Fitting a Helical Minibinder to a Tetratricopeptide Repeat Protein

This site on a tetratricopeptide repeat protein from Paracrocinitomix mangrovi poses a problem of mixed chemistry. Its helices expose oily and aromatic side chains among acidic and basic ones, so a binder has to cover the greasy patches while leaving the nearby charges with partners or water. The binder here is a 73-residue miniprotein of three helices. All structures and binding changes below are computational predictions, and none has been observed in an experiment.

Target sequence: MISICESLVDKIENSKNPNLAVVSFADSLFTKRNYCLSYRIYSGCKQDAHVTSRINDIDKMVIHCDSDEEQYFAIIQTAEKYVKEGNHEKALLLFQRALAINPNDPYPKKRITDLGG

Starting binder sequence: SALAEFIETLRDRMLVRYLEYYIGAKIMGKDPEENEKKKEKAKEALKEFEELAKKGASVEEFLSLFLSFAKSN

The predicted pose of the binder on its target:
């Protein structure tokens, strides 16, 4: 099965219209309701009526795009390390902390359930 | 699954960083030499991510790759 990542990178690198290719990817994120990542891309692109309209639509949503992603993923990494070491108590505490940072991500919630919390 | 969505989230975040560097280097002409260098590093990291996916790597391996990439950018 061909990876979406490799195919997308190749498509962008070979594109005859670079800005359109990047905007198309942002549109796909917007359709999936990944507004924070789409906003980052739209904000960097050449501005036209379409891109400006998308930015305005996202601004109206009043979404807090938390940039604390390194902390979040580092906490999960540490929690997974404790699971591997058999320290489920510390792992549970860290997954609960991760869930508090990003309550809408189903992954830490799943891991809490897996560990009996 | 929640694991699959989590792995996809890591991938999408790396891809967005690649795209930000691509925009700077190829579209906006902002610090083009620096952004080209960062773009190539992000491209290499995405290839590594793909190799992890092909071999059915653990979530710990994906996280290690992502965090190492994020610290260097």
């Amino acid at each position: 099965m061909i990876s979406i990542c490799e195919s997308l990178v190749d498509k962008i690198e070979n594109s005859k219209n670079p800005n359109l290719a990047v905007v198309s990817f942002a549109d796909s994120l917007f359709t999936k309701r990944n507004y924070c990542l789409s906003y980052r891309i739209y904000s960097g692109c050449k501005q036209d009526a379409h891109v400006t309209s998308r930015i305005n639509d996202i601004d109206k949503m009043v979404i807090h795009c938390d940039s604390d992603e390194e902390q979040y993923f580092a906490i999960i990494q540490t929690a997974e390390k404790y699971v591997k070491e058999g320290n489920h108590e510390k792992a549970l505490l860290l997954f609960q902390r991760a869930l508090a940072i990003n309550p809408n991500d189903p992954y830490p919630k799943k891991r809490i359930t897996d560990l009996g919390g | 699954s929640a694991l699959a969505e989590f792995i996809e989230t890591l991938r999408d975040r790396m891809l967005v960083r690649y795209l930000e560097y691509y925009i700077g280097a190829k579209i906006m002409g902002k610090d083009p030499e620096e952004n080209e260098k960062k773009k190539e590093k992000a491209k290499e990291a995405l290839k590594e991510f793909e190799e992890l996916a092909k071999k059915g790597a653990s979530v710990e391996e994906f996280l290690s790759l992502f965090l190492s990439f994020a610290k260097s950018n």

The binder's first helix supplies most of the interface, reaching from target Y107 and F73 past F25 to P18. The second lies by the target's N-terminal end, and the third along the helix carrying target F73 and Q77. Each trial makes one swap in the parent, the best design so far, and is judged against it.

Introducing L to E at position 3 of the binder keeps its predicted affinity about the same. Near the start of the first helix, leucine rests against target Y107, whereas glutamate only grazes it. Binder V59 shifts onto that ring, which may make up the difference. The parent keeps its leucine.

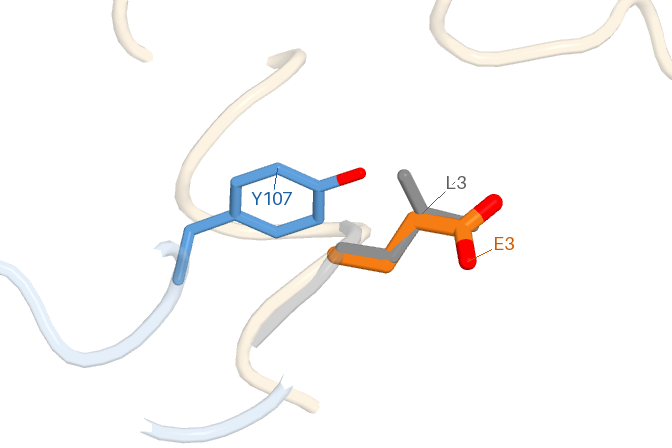
L to E at position 3 beside target Y107, with the old side chain in gray, the new one in orange and target residues in blue. Each close-up shows one of several predicted models, with close polar atoms joined by dashes; the text counts only contacts that most of the models share.

The likely effect of E to D at position 5 is that binding gets neither stronger nor weaker. This first-helix glutamate only brushes target P106, and the shorter aspartate has no lasting contact. There seems to be little to lose here, and the swap is not kept.

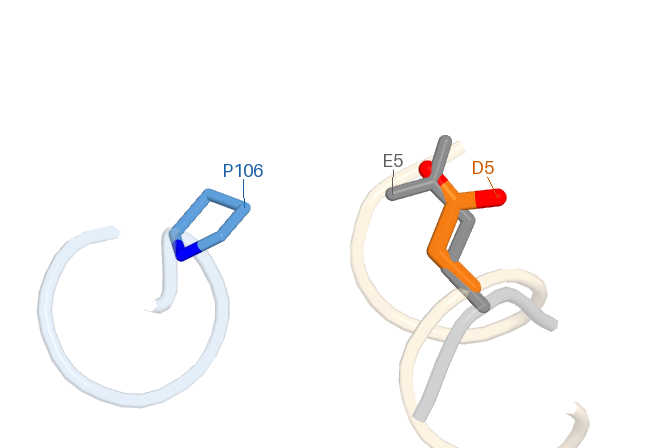
E to D at position 5, with target P106.

Against the target, the form with M to I at position 28 is predicted to perform on a par with the parent. At the far end of the first helix, methionine leans on target K46, while the shorter, branched isoleucine just skims G44 and K46. The methionine contact appears to add little, and the parent is unchanged.

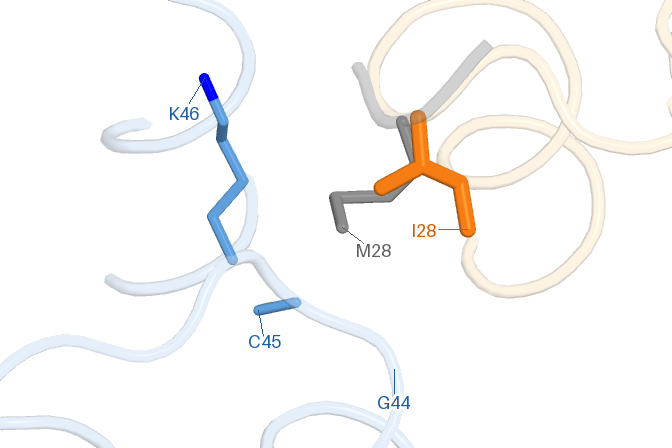
M to I at position 28, with target G44, C45 and K46.

My guess from the model is that V to A at position 16 leaves binding about unchanged. Valine, midway along the first helix, meets target L37, R40 and I41. Alanine retains L37 and I41 but no longer reaches R40. New contacts nearby, including binder D12 with target L29, may offset the smaller surface. Valine stays.

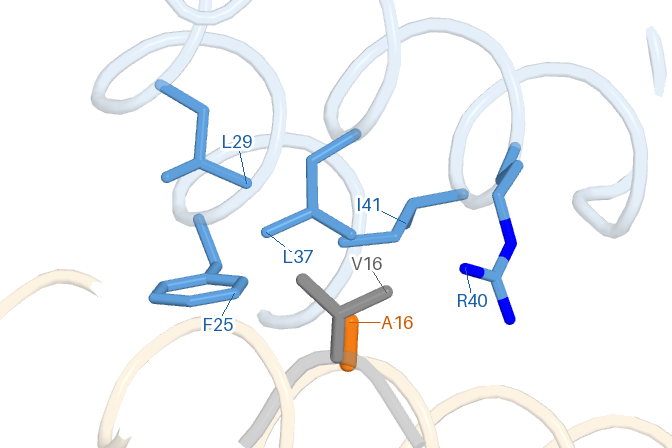
V to A at position 16, with target F25, L29, L37, R40 and I41.

Assuming the binder acquires M to R at position 28, the complex is expected to be about as stable as before. Arginine trades methionine's contact with target K46 for hydrogen bonds to the backbone of target G44 and C45. Such bonds must replace those made with water, which may be why they bring no net gain. The swap is set aside.

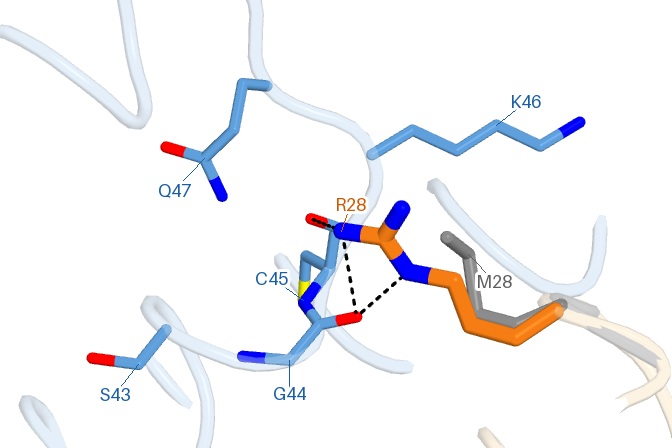
M to R at position 28, with the target stretch from S43 to Q47.

Consider L to A at position 19, which is predicted to improve binding. This first-helix leucine lies against target I12 and F25, while alanine touches F25 and I41. Binder V16 now reaches F25 too, and binder K43 forms a salt bridge with target E13. A plausible reading is that the smaller side chain lets the helix settle more snugly against this hydrophobic patch. The A19 design becomes the parent.

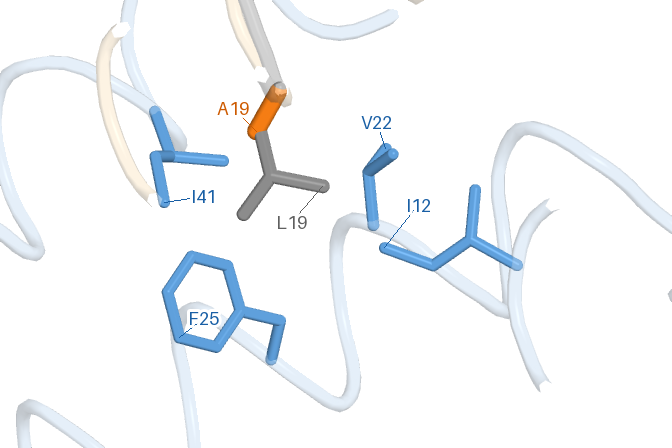
L to A at position 19, with target I12, V22, F25 and I41.

Introducing L to S at position 10 leaves the computed affinity roughly where it is. Both side chains touch target F73 from the first helix, although serine is small and polar. Binder F6 adds a contact with target Y72, while binder A19 loses target I41. Leucine's bulk seems dispensable, but with no gain it remains in the parent.

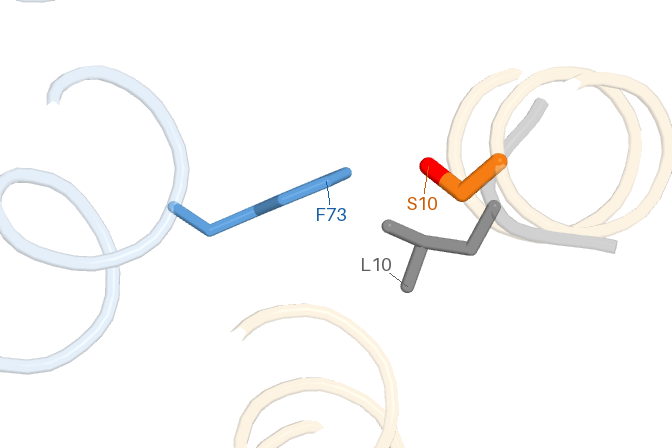
L to S at position 10, with target F73.

The likely effect of K to Y at position 39 is little change in binding. The second-helix lysine forms a salt bridge with target E13, and tyrosine finds no stable partner. Binder K43 also pairs with E13 in the parent, which may make K39 expendable. The swap goes no further.

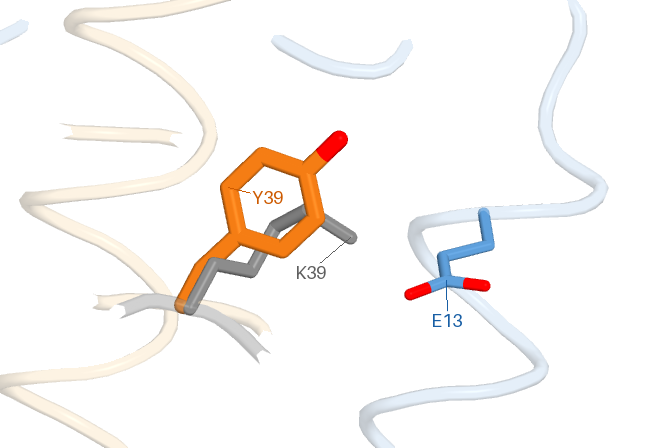
K to Y at position 39, with target E13.

Against the target, the form with M to L at position 28 is predicted to perform worse than the parent. In this parent, methionine makes only glancing contact with target G44 and K46, and leucine grazes G44 alone. So small a difference does not explain the decline, especially as isoleucine and arginine are tolerated in the starting design. Methionine stays.

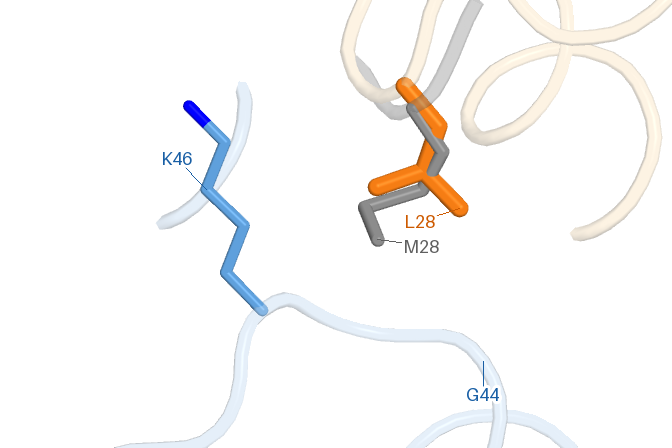
M to L at position 28, with target G44 and K46.

My guess is that A to S at position 2 leaves predicted binding much as it is. At the tip of the first helix, both small residues sit against target P106 and K110. The added hydroxyl makes no new interaction with the target, and the parent keeps alanine.

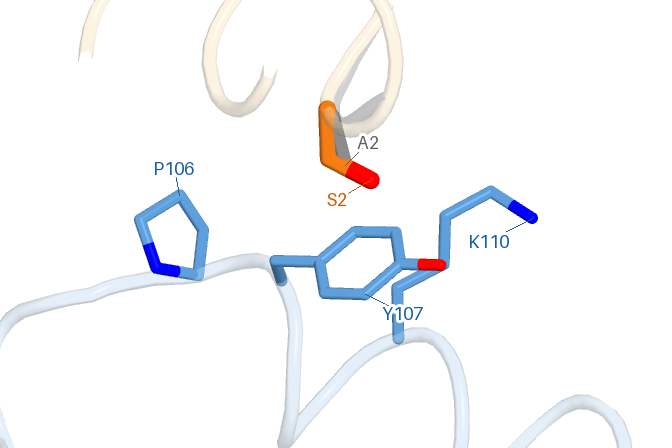
A to S at position 2, with target P106, Y107 and K110.

Assuming the binder acquires V to P at position 59, the modelled complex is about as stable as before. Valine touches target E80, whereas proline only brushes target Y107. Proline often fits in a helix's first turn, where it needs no backbone hydrogen bond, and this position opens the third helix. The swap is not adopted.

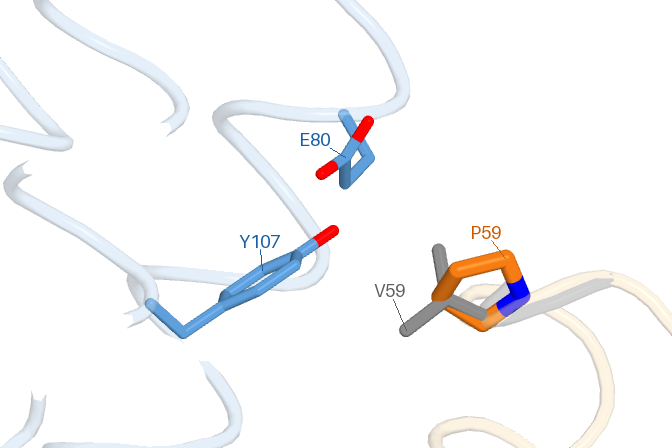
V to P at position 59, with target E80 and Y107.

Consider E to L at position 60, which in the model leaves binding largely alone. This third-helix glutamate makes slight contact with target K84, while leucine lies across target Q77, E80 and K81. These polar neighbours probably offer little reward for a greasy side chain, despite the added contact. Glutamate is retained.

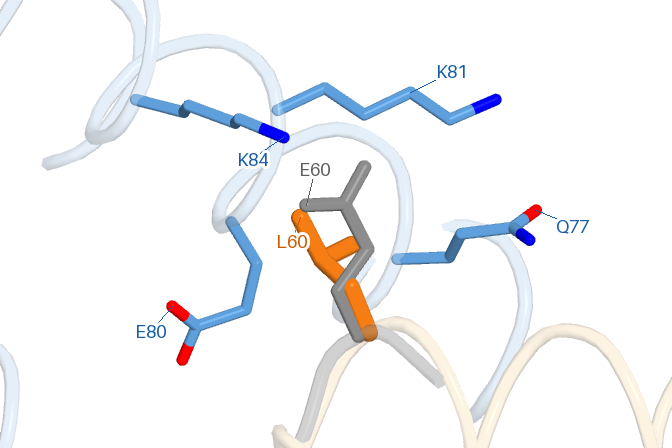
E to L at position 60, with target Q77, E80, K81 and K84.

Introducing V to I at position 16 sharply lowers the binder's predicted affinity. Isoleucine keeps valine's contacts with target F25, L37 and I41 but loses R40. Along the same helix, binder D12 loses its salt bridge to target K32, and binder R13 and L15 let go of target F73 and F25, respectively. Since alanine is tolerated in the starting design, the extra carbon probably overfills a tight space and displaces the helix. Valine stays.

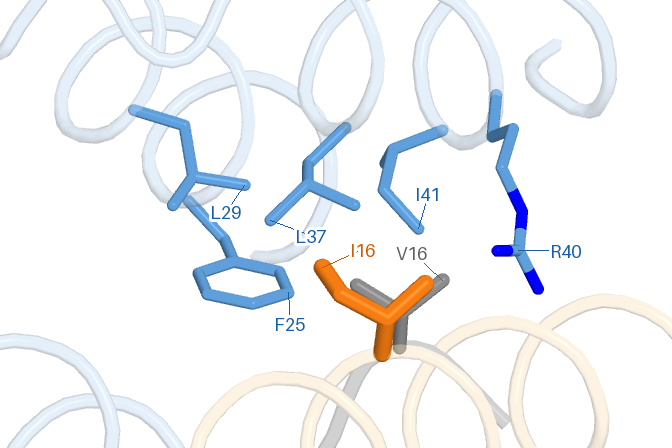
V to I at position 16, with target F25, L29, L37, R40 and I41.

The likely effect of I to D at position 23 is that binding gets much weaker. This first-helix isoleucine covers target V22 and G44, whereas aspartate holds no lasting contact. Binder A19 also loses target F25 and I41, and binder Y22 loses target V22. A carboxylate favors water over a nonpolar surface, which may loosen this whole stretch. The swap is dropped.

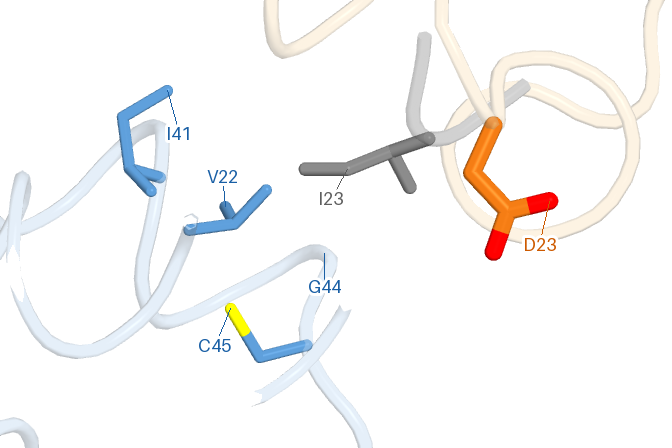
I to D at position 23, with target V22, I41, G44 and C45.

Against the target, the form with L to K at position 3 is expected to perform about as well as the parent. Lysine, with its long hydrocarbon stem, touches target Y107 as leucine does. Having accepted either charge, this position is probably open to solvent. The parent is unchanged.

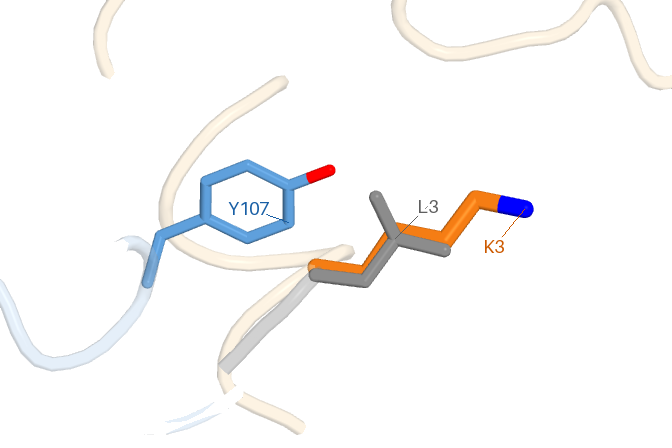
L to K at position 3, with target Y107.

My guess from the prediction is that E to F at position 60 makes little difference to binding. In place of glutamate's light touch on target K84, the ring spreads over target Q77, E80 and K81, and binder S64 gains a hydrogen bond to Q77. As with leucine, covering this polar surface seems to earn nothing, and the swap is not kept.

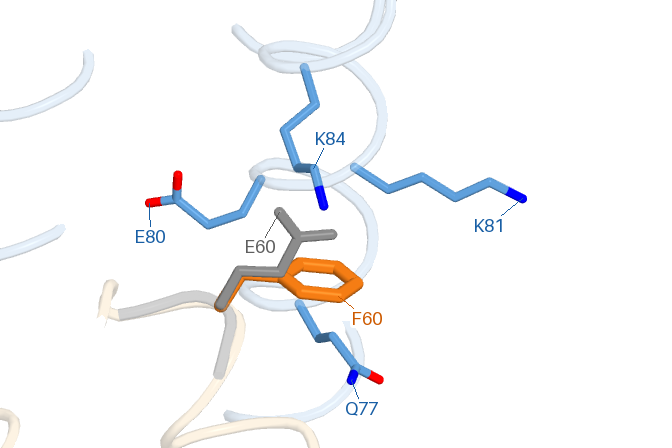
E to F at position 60, with target Q77, E80, K81 and K84.

Assuming the binder acquires E to D at position 50, the complex is predicted to be more stable. The second-helix glutamate touches and hydrogen bonds to target S3. Aspartate lies against S3 and C5 and hydrogen bonds to the backbone of target C5 and E6, while binder K47 gains contact with E6. The first turn of a helix exposes unpaired backbone NH groups, and the shorter acid appears well placed to cap them, outweighing the like charge of E6. This design, with A19 and D50, becomes the parent.

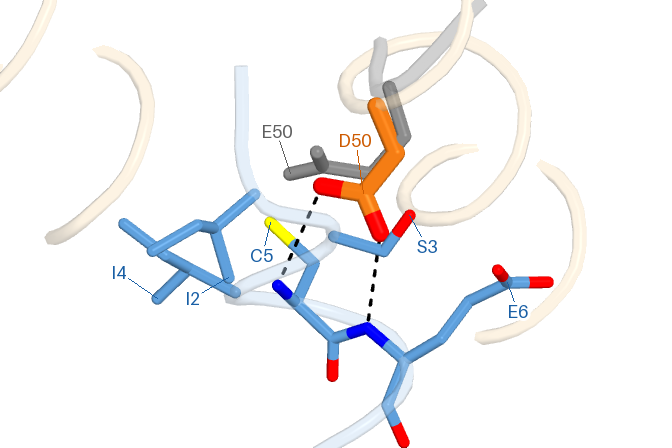
E to D at position 50, with the target stretch from I2 to E6.

Consider L to Y at position 46, which greatly worsens predicted binding. Leucine, a turn before D50, touches target C5, and tyrosine reaches both C5 and V9. However, binder K47 loses target E6, binder F49 loses C5, and binder Y22 loses target E13. The larger ring may wedge the second helix away from the target. Leucine is retained.

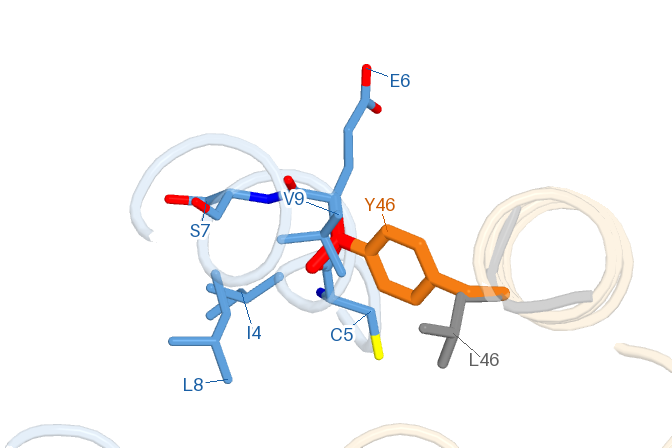
L to Y at position 46, with the target stretch from I4 to V9.

Introducing A to Y at position 19 lowers the computed affinity. Alanine touches target F25 and I41, while tyrosine meets I12, V22 and F25. Binder L15 loses target C5, and binder Y22 and K43 lose close contact with target E13. Both tyrosine and leucine reach I12, miss I41 and fare worse than alanine, suggesting that bulk here props the helix up. Alanine stays.

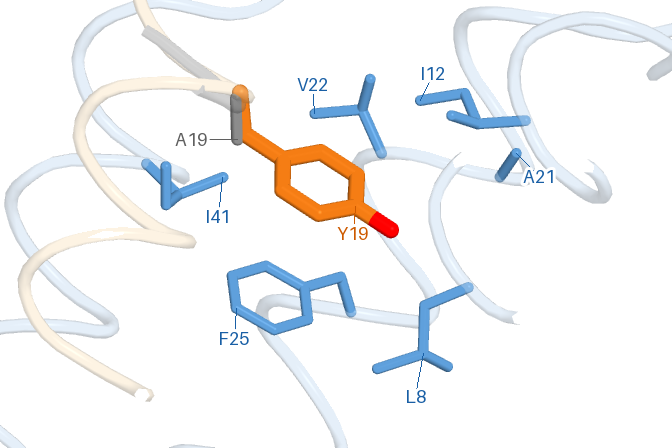
A to Y at position 19, with target I12, V22, F25 and I41 among the residues drawn.

The best design overall carries L to A at position 19 and E to D at position 50. It is predicted to bind far better than the starting design, and its interface is modelled with confidence.

Final binder sequence: SALAEFIETLRDRMLVRYAEYYIGAKIMGKDPEENEKKKEKAKEALKEFDELAKKGASVEEFLSLFLSFAKSN

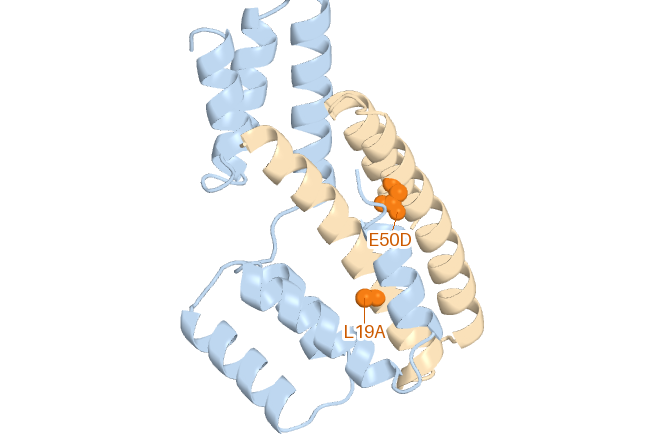
The final complex, with the target in pale blue, the binder in pale orange and the side chains changed from the start as orange spheres.

The predictions favor a first helix that sits close against the target's hydrophobic patch around V22, F25, L37 and I41. That means alanine at binder position 19, nothing larger than valine at 16, and a nonpolar residue such as isoleucine at 23. On the second helix, they favor aspartate at 50 to meet the backbone of target C5 and E6, with leucine preferred to tyrosine at 46.

The modelled interface also rests on residues that no trial varies. Binder F6, L63, F66 and L67 surround target F73, and binder Y18 and Y22 lie by target I12 and E13. Salt bridges join binder D12, R13, E20 and K43 to target K32, E69, R40 and E13, respectively.

Binder positions 2, 3, 5, 10, 39, 59 and 60 accept the swaps tried without predicted gain, so added contact alone is a poor guide. The predictions argue against extra bulk at 16, 19 and 46, an acid at 23 and, for reasons that remain unclear, leucine at 28.